# Fitting a nanobody to a Chitinophaga peptidase-domain protein

The target is a Chitinophaga protein containing a peptidase S24/S26A/S26B/S26C domain, and the sequence here may be just one domain of it. The site spans helices, strands and loops, mixing hydrophobic residues with acidic and basic ones.

Target sequence: METDPGRNSEDRYPIRMGINSVERIFKKYEVDLPVYEGNVQLGDLEQAQVAYTLKGDIYRRGDFFIALKDERMLPLWDKGDLVLLKYEDQGELIVGDRYYLLLGDGREIIGGLTKLADLIVITPENPQYGRLELKRSEVLKIYKVMEGLKREEAIREREKNM

Starting nanobody: QVQLQESGGGLVQAGGSLRLSCAASEHTFSRSVGGWFRQAPGKEREFVAAIRVRIGFPYYADSVKGRFTISRDNAKRTQYLQMSSLKPEDTAVYYCAAAEDNPSPYDEETYVYWGQGTQVTVSS

Backbone model:
């Protein structure tokens, strides 16, 4: 078991520690993320009421959860299911990945990025919703969808934190 | 290279207020979480407050909840700790901390950058 000297240097802990066979009690690297539900707007998160938080090391890839507001992602995710979002202010958009967008006119759009050229094409999972073709200038904020969490699973995870 | 610099510490009477500031000496790093920790003489350093920089979501130790407010200014890459209703028990050296990935906000071991500390002394 070793720890590095200054952390800033120091103090350490990805698991490159050269420690003898006695494993230390795991230092869990959990994140405790806010969940936003209901009529919360992405442009107003600083003033938004947090519904609750979820704690877990598997959520470290994202910044917050938001509940889906419609059936746009059926059958993959239903209204009320959570999606874990990560802010992508300088990230490369990748065709085939899923994004949650805040548009300059206030609309919020979720879907797969199916084309990236002169226009950004976001295609919801549910074919009853049309794809949306956007100029980059119409997009105010971009969040990458890192994963989803079914409503029932979110309830169970919340109860574990109680 | 990257240095966090606290300011705003000092001597204050119980019941008073202070505002601590923490700025990076260079603005080249991307802060994911900013934190404040404190260490009283003879005690271990303890968590005070943290903020998720991109969305502004705060965390507080139970001992300061309702009295302290953490905030930040992303354009200035500066974080603040507004301390109100100060008690002699709040006397400590206060440290600013930051990380570039998503650490546990409560756990000092997950923060990468640290300031040198600023003394806060609350007299009765």
């Amino acid at each position: 078991m070793e720890t590095d000297p200054g952390r800033n240097s120091e103090d350490r802990y990805p698991i490159r520690m050269g420690i003898n066979s006695v494993e230390r009690i795991f230092k869990k690297y959990e994140v405790d993320l806010p969940v936003y539900e209901g009529n919360v707007q992405l442009g107003d998160l600083e003033q938004a009421q947090v519904a609750y938080t979820l704690k877990g090391d598997i959520y470290r890839r994202g910044d917050f959860f938001i509940a889906l507001k419609d059936e746009r992602m059926l059958p993959l995710w239903d209204k009320g299911d959570l999606v874990l979002l990560k802010y992508e202010d300088q990230g490369e958009l990748i065709v085939g990945d899923r994004y949650y967008l805040l548009l300059g006119d206030g609309r919020e759009i979720i879907g797969g990025l199916t084309k990236l050229a002169d226009l950004i094409v976001i295609t919801p999972e549910n074919p009853q919703y049309g794809r949306l073709e956007l100029k980059r200038s119409e997009v105010l904020k971009i969040y990458k969808v890192m994963e989803g969490l079914k409503r029932e699973e979110a309830i169970r995870e919340r109860e574990k934190n109680m | 290279q990257v240095q966090l610099q606290e300011s705003g510490g000092g001597l204050v009477q119980a019941g008073g207020s202070l505002r601590l500031s923490c700025a990076a000496s260079e603005h080249t790093f991307s802060r994911s979480v900013g934190g404040w920790f404190r260490q009283a003489p003879g005690k271990e350093r303890e968590f005070v407050a943290a903020i998720r920089v991109r969305i502004g979501f705060p965390y507080y130790a139970d001992s300061v909840k309702g009295r302290f407010t953490i905030s930040r200014d992303n354009a200035k890459r500066t974080q603040y700790l507004q301390m109100s209703s100060l008690k002699p028990e709040d006397t400590a050296v206060y440290y600013c901390a930051a990380a570039e990935d998503n650490p546990s906000p409560y756990d000092e071991e997950t923060y990468v950058y640290w300031g040198q500390g600023t003394q806060v002394t609350v007299s009765s």

All structures and outcomes here come from computation, and none has been checked by experiment. Numbering runs sequentially along each chain, without an antibody scheme. Each mutant is made from and compared with the template, the best design so far, which changes only when a mutant improves on it.

## CDR2 and CDR3 at the target surface

I55T changes a CDR2 isoleucine that rests against the target's Pro34 and Phe64. It is predicted to be very harmful. No reliable binding arrangement emerges, perhaps because threonine is too small and polar for this hydrophobic patch.

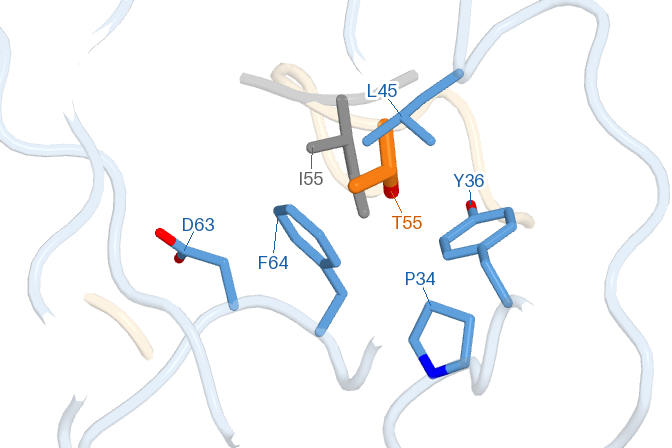
I55T near target Pro34, Leu45 and Phe64, with the old side chain gray, the new one orange and target residues blue. Only one of the repeated predictions is pictured each time, with dashes for its possible hydrogen bonds; a bond that most other predictions lack is treated as absent in the text.

In CDR3, D107V replaces an aspartate that grazes target Lys27. The substitution is predicted to be harmless but no improvement, so it is not kept. Valine lies against that lysine and binder Glu109 gains a salt bridge to target Arg24, among other new contacts that bring no net benefit.

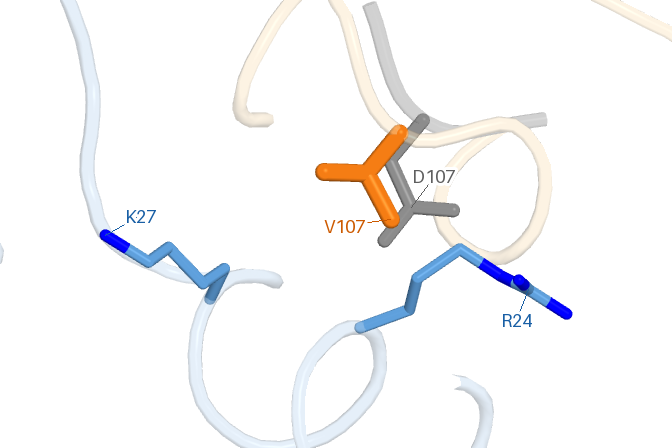
D107V beside target Arg24 and Lys27.

Binder Arg54 leans on target Tyr87 and forms a salt bridge with target Asp89. The calculation disfavors R54I. Isoleucine still meets the tyrosine, but the nanobody shifts, and losing the charge pair is the likely cost.

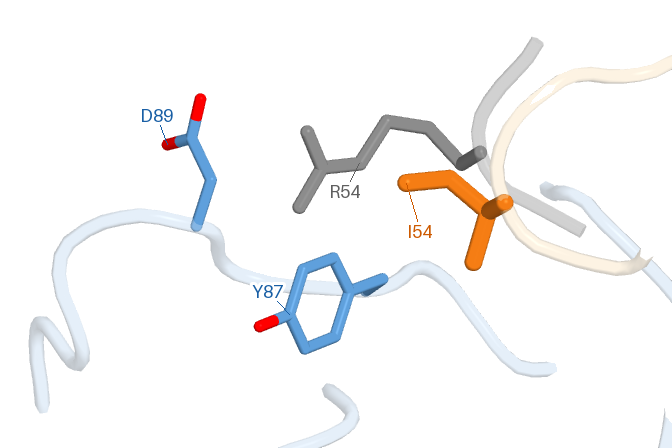
R54I with target Tyr87 and Asp89.

N102R replaces a CDR3 asparagine that hydrogen-bonds to the target backbone at Arg60 and Gly62. The predicted effect is neutral, and the template stays. In a shifted complex, the arginine lies against the like-charged target Lys86, while a new salt bridge from binder Arg31 to target Asp89 may compensate.

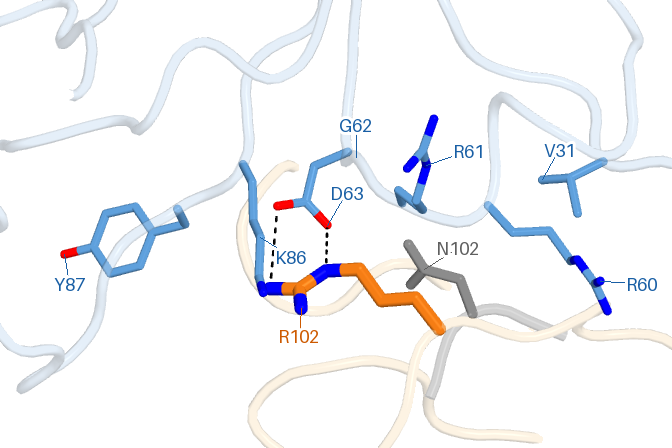
N102R among target Arg60, Gly62 and Lys86.

D101S/P103R alters two CDR3 residues: Asp101 has no lasting target contact, and Pro103 brushes target Val31. The pair is predicted to be harmful. Arg103 forms a salt bridge with target Glu10 and the nanobody moves, but neither substitution can be blamed alone.

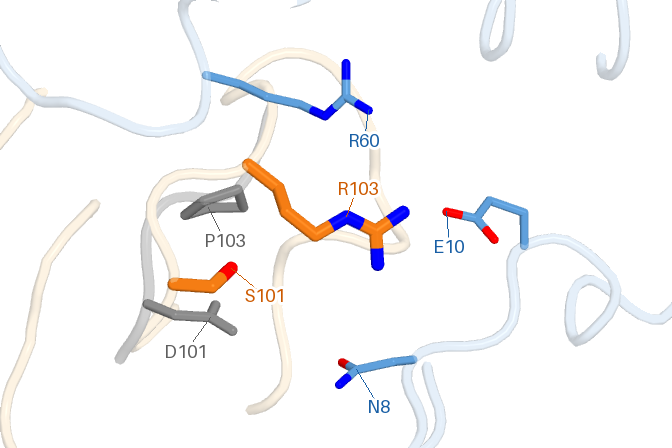
D101S/P103R near target Asn8, Glu10 and Arg60, with the old binder laid onto the new pose.

Y59W enlarges a CDR2 tyrosine that sits against target Asp32 and hydrogen-bonds to its backbone. This mutant is disfavored by the calculation. Tryptophan keeps both interactions and adds a hydrogen bond, yet the binder shifts and its Arg52 leaves target Leu33. The larger ring may disturb the surrounding fit.

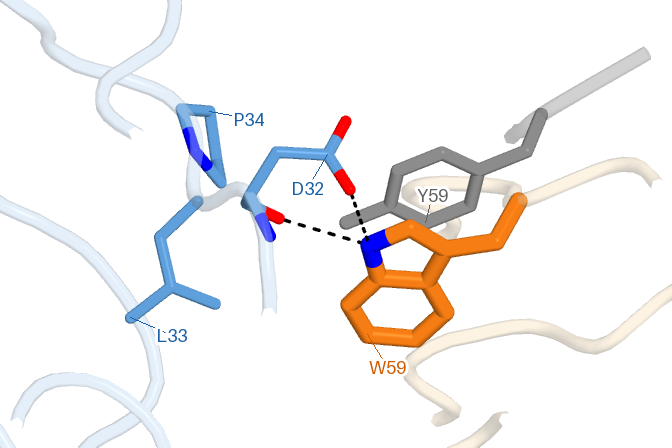
Y59W beside target Asp32, Leu33 and Pro34.

## CDR1 and the tip of CDR2

S32Y/V112N changes a CDR1 serine and a CDR3 valine, neither in regular contact with the target. Together they are predicted to be helpful, and both enter the template. Tyr32 just reaches target Asp63 and Lys86, Asn112 makes no stable contact, and binder Arg31 gains a salt bridge to target Asp89. Closer engagement of CDR1 is a plausible reason, though the credit belongs to the pair.

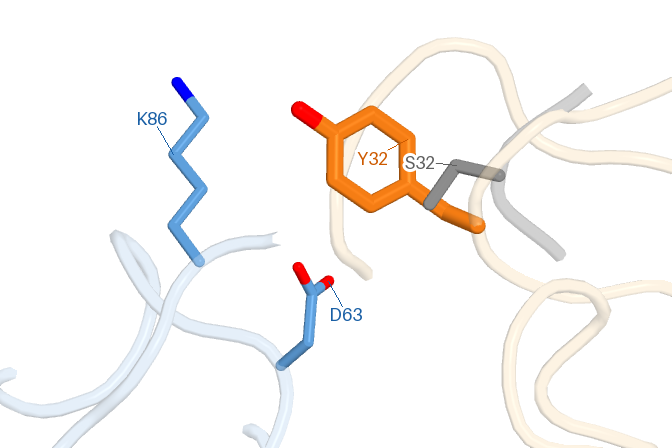
S32Y with target Asp63 and Lys86.

G56H adds a side chain to a CDR2 glycine that lightly touches target Glu46. The calculation disfavors it. Histidine settles against that glutamate, the complex shifts, and the glutamate's salt bridge with nanobody framework residue Arg72 is lost. The added bulk probably displaces more useful interactions.

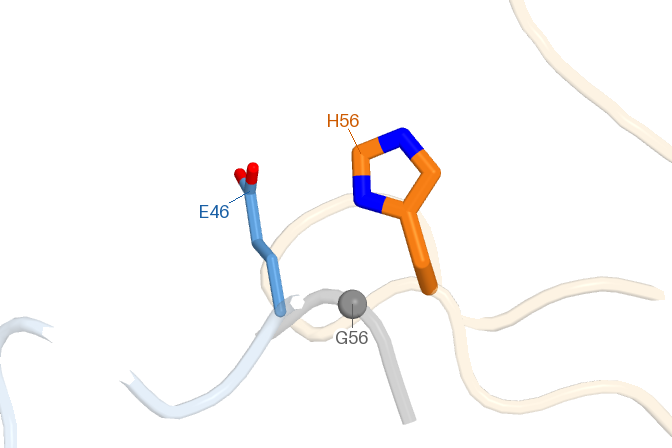
G56H next to target Glu46.

I55Y puts an aromatic ring where the binder's isoleucine meets target Pro34 and Phe64. It is strongly disfavored, and the nanobody cannot be placed with confidence. Since threonine also fares badly, this position seems to need both hydrophobicity and moderate size.

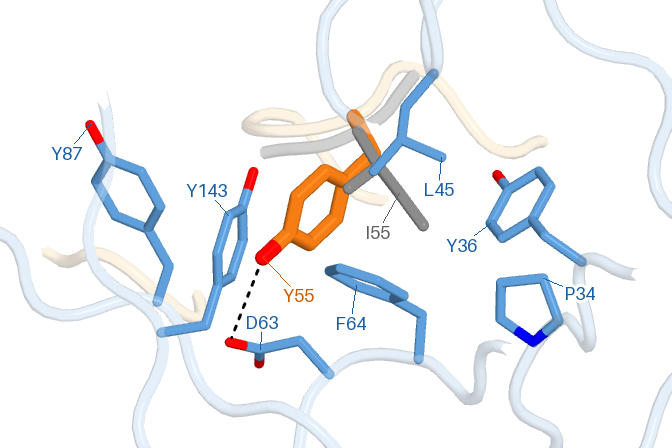
I55Y among target Pro34, Tyr36, Phe64 and Tyr87.

Y32M replaces the recently acquired CDR1 tyrosine, which skims target Asp63 and Lys86. This substitution is predicted to be harmful. Methionine finds no consistent partner, and binder Arg52 loses its salt bridge and backbone hydrogen bond to target Asp63. The tyrosine may help hold its neighbors in place.

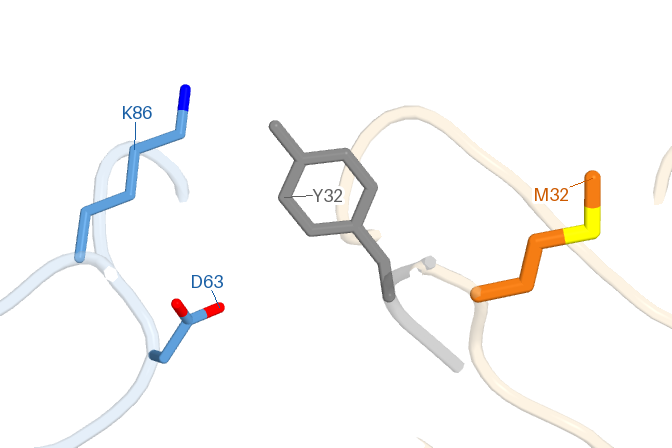
Y32M near target Asp63 and Lys86.

## Around the target's Asp32 and Pro34

F57A/P105R removes a CDR2 ring that covers target Pro34, Val50 and Thr53, along with a CDR3 proline resting on target Asp32. The combination is predicted to be very harmful. No dependable complex results, which could reflect lost hydrophobic contact, an altered CDR3 shape or both.

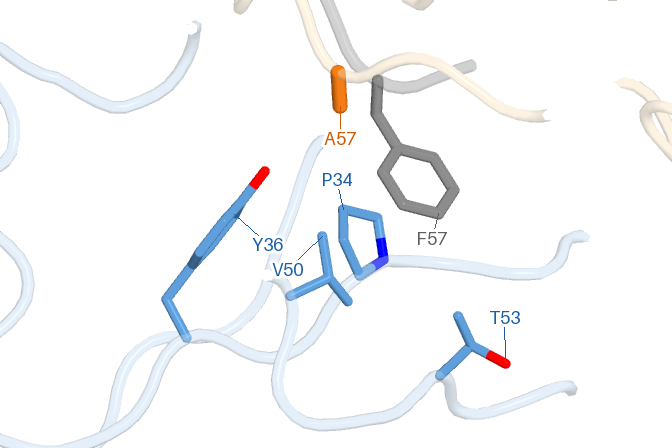
F57A with target Pro34, Tyr36, Val50 and Thr53.

R52H/Y106Q changes two polar contacts. In the template, binder Arg52 touches target Pro34 and holds target Asp63 through a salt bridge and a backbone hydrogen bond, while binder Tyr106 lies against target Asp32 and hydrogen-bonds to it. The calculation strongly disfavors the pair. In a shifted complex, His52 hydrogen-bonds to target Asp63 without the salt bridge, and Gln106 disengages. Either loss could matter.

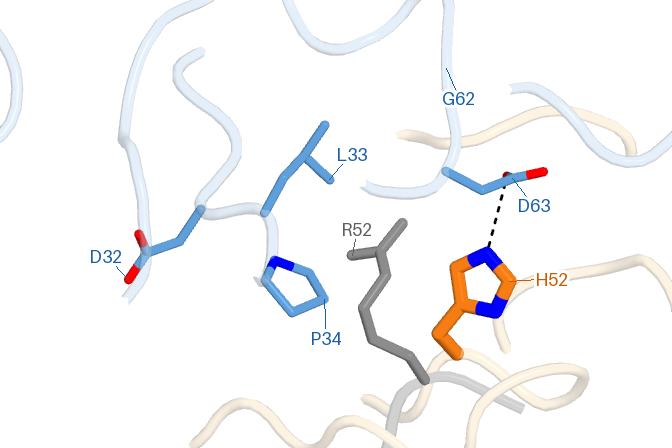
R52H near target Asp32, Pro34 and Asp63.

G56E/Y106F puts an acid at the binder glycine next to target Glu46 and removes the hydroxyl from the tyrosine that hydrogen-bonds to target Asp32. The predicted harm is large, and no trustworthy placement is found. Charge repulsion and a missing hydrogen bond are both plausible causes, but this mutant cannot separate them.

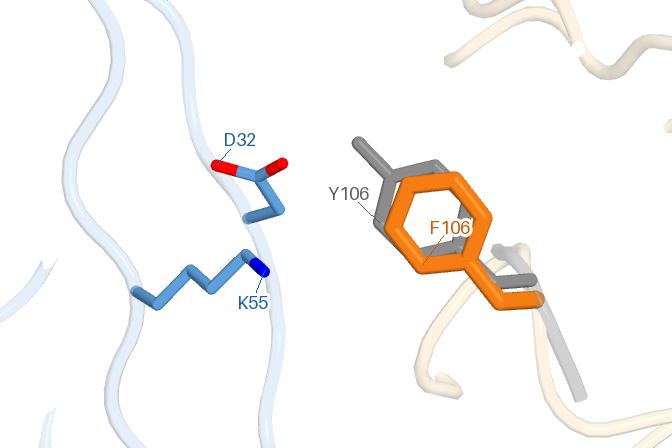
Y106F near target Asp32 and Lys55, with the mutant laid onto the earlier design's pose.

Y59F removes only the hydroxyl from the CDR2 tyrosine that bonds to the backbone of target Asp32. It is heavily disfavored, leaving no convincing complex. Tryptophan, which can still donate a hydrogen bond, does less damage, so a donor appears important here.

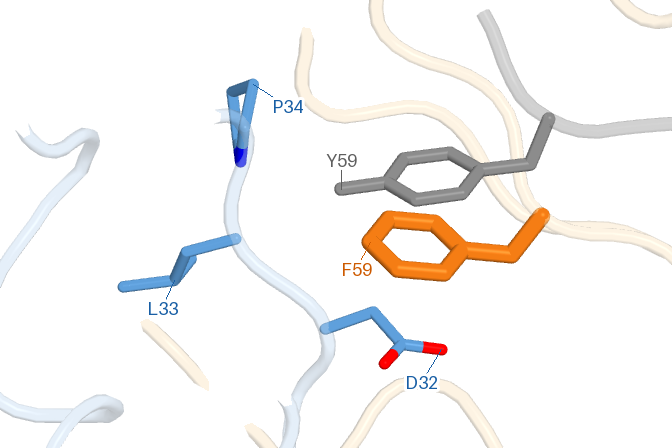
Y59F beside target Asp32, Leu33 and Pro34.

R52S shortens the CDR2 arginine that contacts target Pro34 and Asp63. On its own, this substitution is predicted to be very harmful. Serine makes no lasting contact and the nanobody adopts a different pose, suggesting that arginine's reach or charge helps orient it.

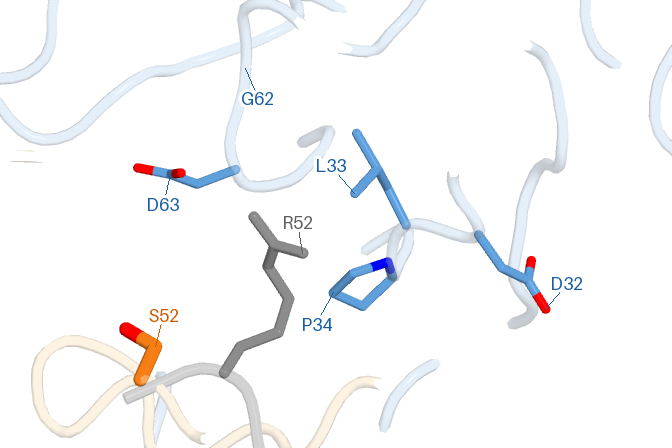
R52S with target Leu33, Pro34 and Asp63.

## CDR3 and the helix around target Lys28

E108P introduces proline at a CDR3 position with no regular target partner. The calculation favors it, and it joins the template. Pro108 also makes no lasting contact, but binder Ser104 gains a hydrogen bond to the backbone of target Glu30, and binder Ile55 trades target Pro34 and Phe64 for Tyr87. Proline may act indirectly by restricting the loop's shape.

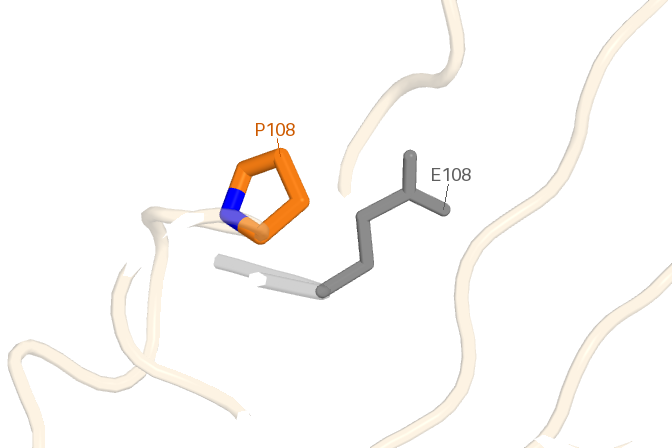
E108P, with no target residue close enough to be drawn.

Binder Thr110 rests against target Tyr29, and T110N swaps it for asparagine. The change is predicted to be harmful. Asn110 contacts target Lys28 instead, the nanobody shifts, and its Arg52 loses the hydrogen bond to the backbone of target Asp63. Threonine's compact, branched shape may suit this spot better.

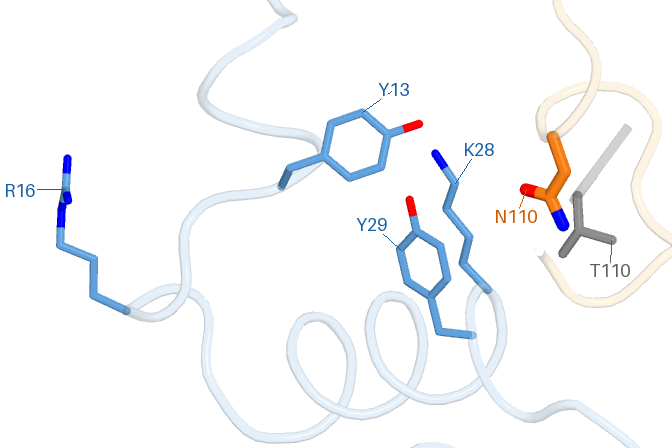
T110N near target Lys28 and Tyr29.

P103G replaces the CDR3 proline that brushes target Val31. It is predicted to be helpful and is carried forward. Glycine makes only glancing contact with target Lys28, Glu30 and Val31, but the pose shifts, returning binder Ile55 to target Pro34 and Phe64, and binder Arg52 to target Leu33. Glycine's unusual backbone freedom, which the arginine in D101S/P103R lacks, may let the loop settle.

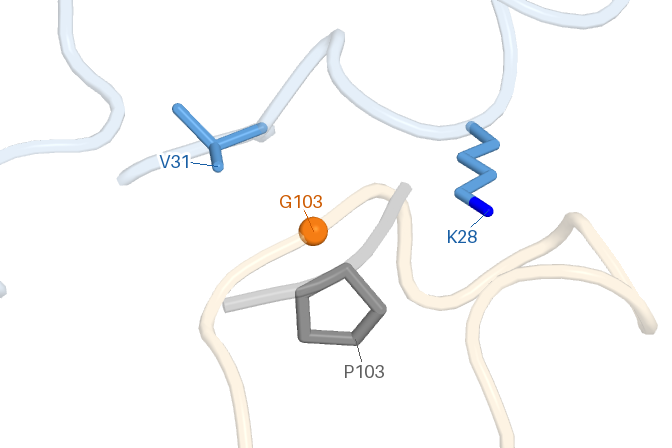
P103G beside target Lys28 and Val31.

## The whole interface

The best design carries S32Y/P103G/E108P/V112N and is strongly favored over the starting nanobody, with a confidently predicted interface.

Final sequence: QVQLQESGGGLVQAGGSLRLSCAASEHTFSRYVGGWFRQAPGKEREFVAAIRVRIGFPYYADSVKGRFTISRDNAKRTQYLQMSSLKPEDTAVYYCAAAEDNGSPYDPETYNYWGQGTQVTVSS

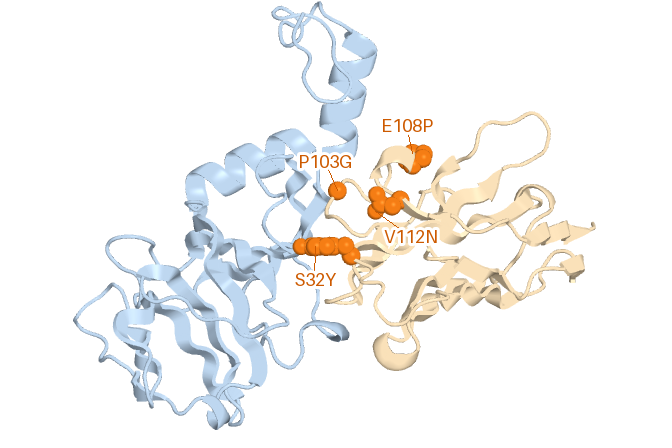
The final complex, with the target pale blue, the binder pale orange and side chains that differ from the start as orange spheres.

The predictions favor keeping CDR2 intact. Its hydrophobic contacts come from the medium-sized Ile55, against target Pro34, Leu45 and Phe64, and from the ring of Phe57, whose replacement is tested only in a pair. Position 59 does best with tyrosine, donating a hydrogen bond to the backbone of target Asp32. Long, positive arginines are preferred at 52 and 54: in the final model, Arg52 lies against target Leu33, while Arg54 pairs with target Asp63 and Asp89.

Around that core, binder Tyr32 hydrogen-bonds to target Asp63, binder Tyr106 does the same with target Asp32, and framework Arg72 pairs with target Glu46. In CDR3, the calculation prefers Gly103, Pro108 and Thr110, in a loop that hydrogen-bonds to the target backbone at Lys28.

The predictions argue against a small polar or large aromatic residue at binder position 55, bulk at 56, shorter replacements for Arg52 or Arg54, and loss of the donor at 59. Extra contacts alone are a poor guide, since several mutants gain them without improving. The favored substitutions fall at positions that initially make little or no contact, leaving the core side chains unchanged.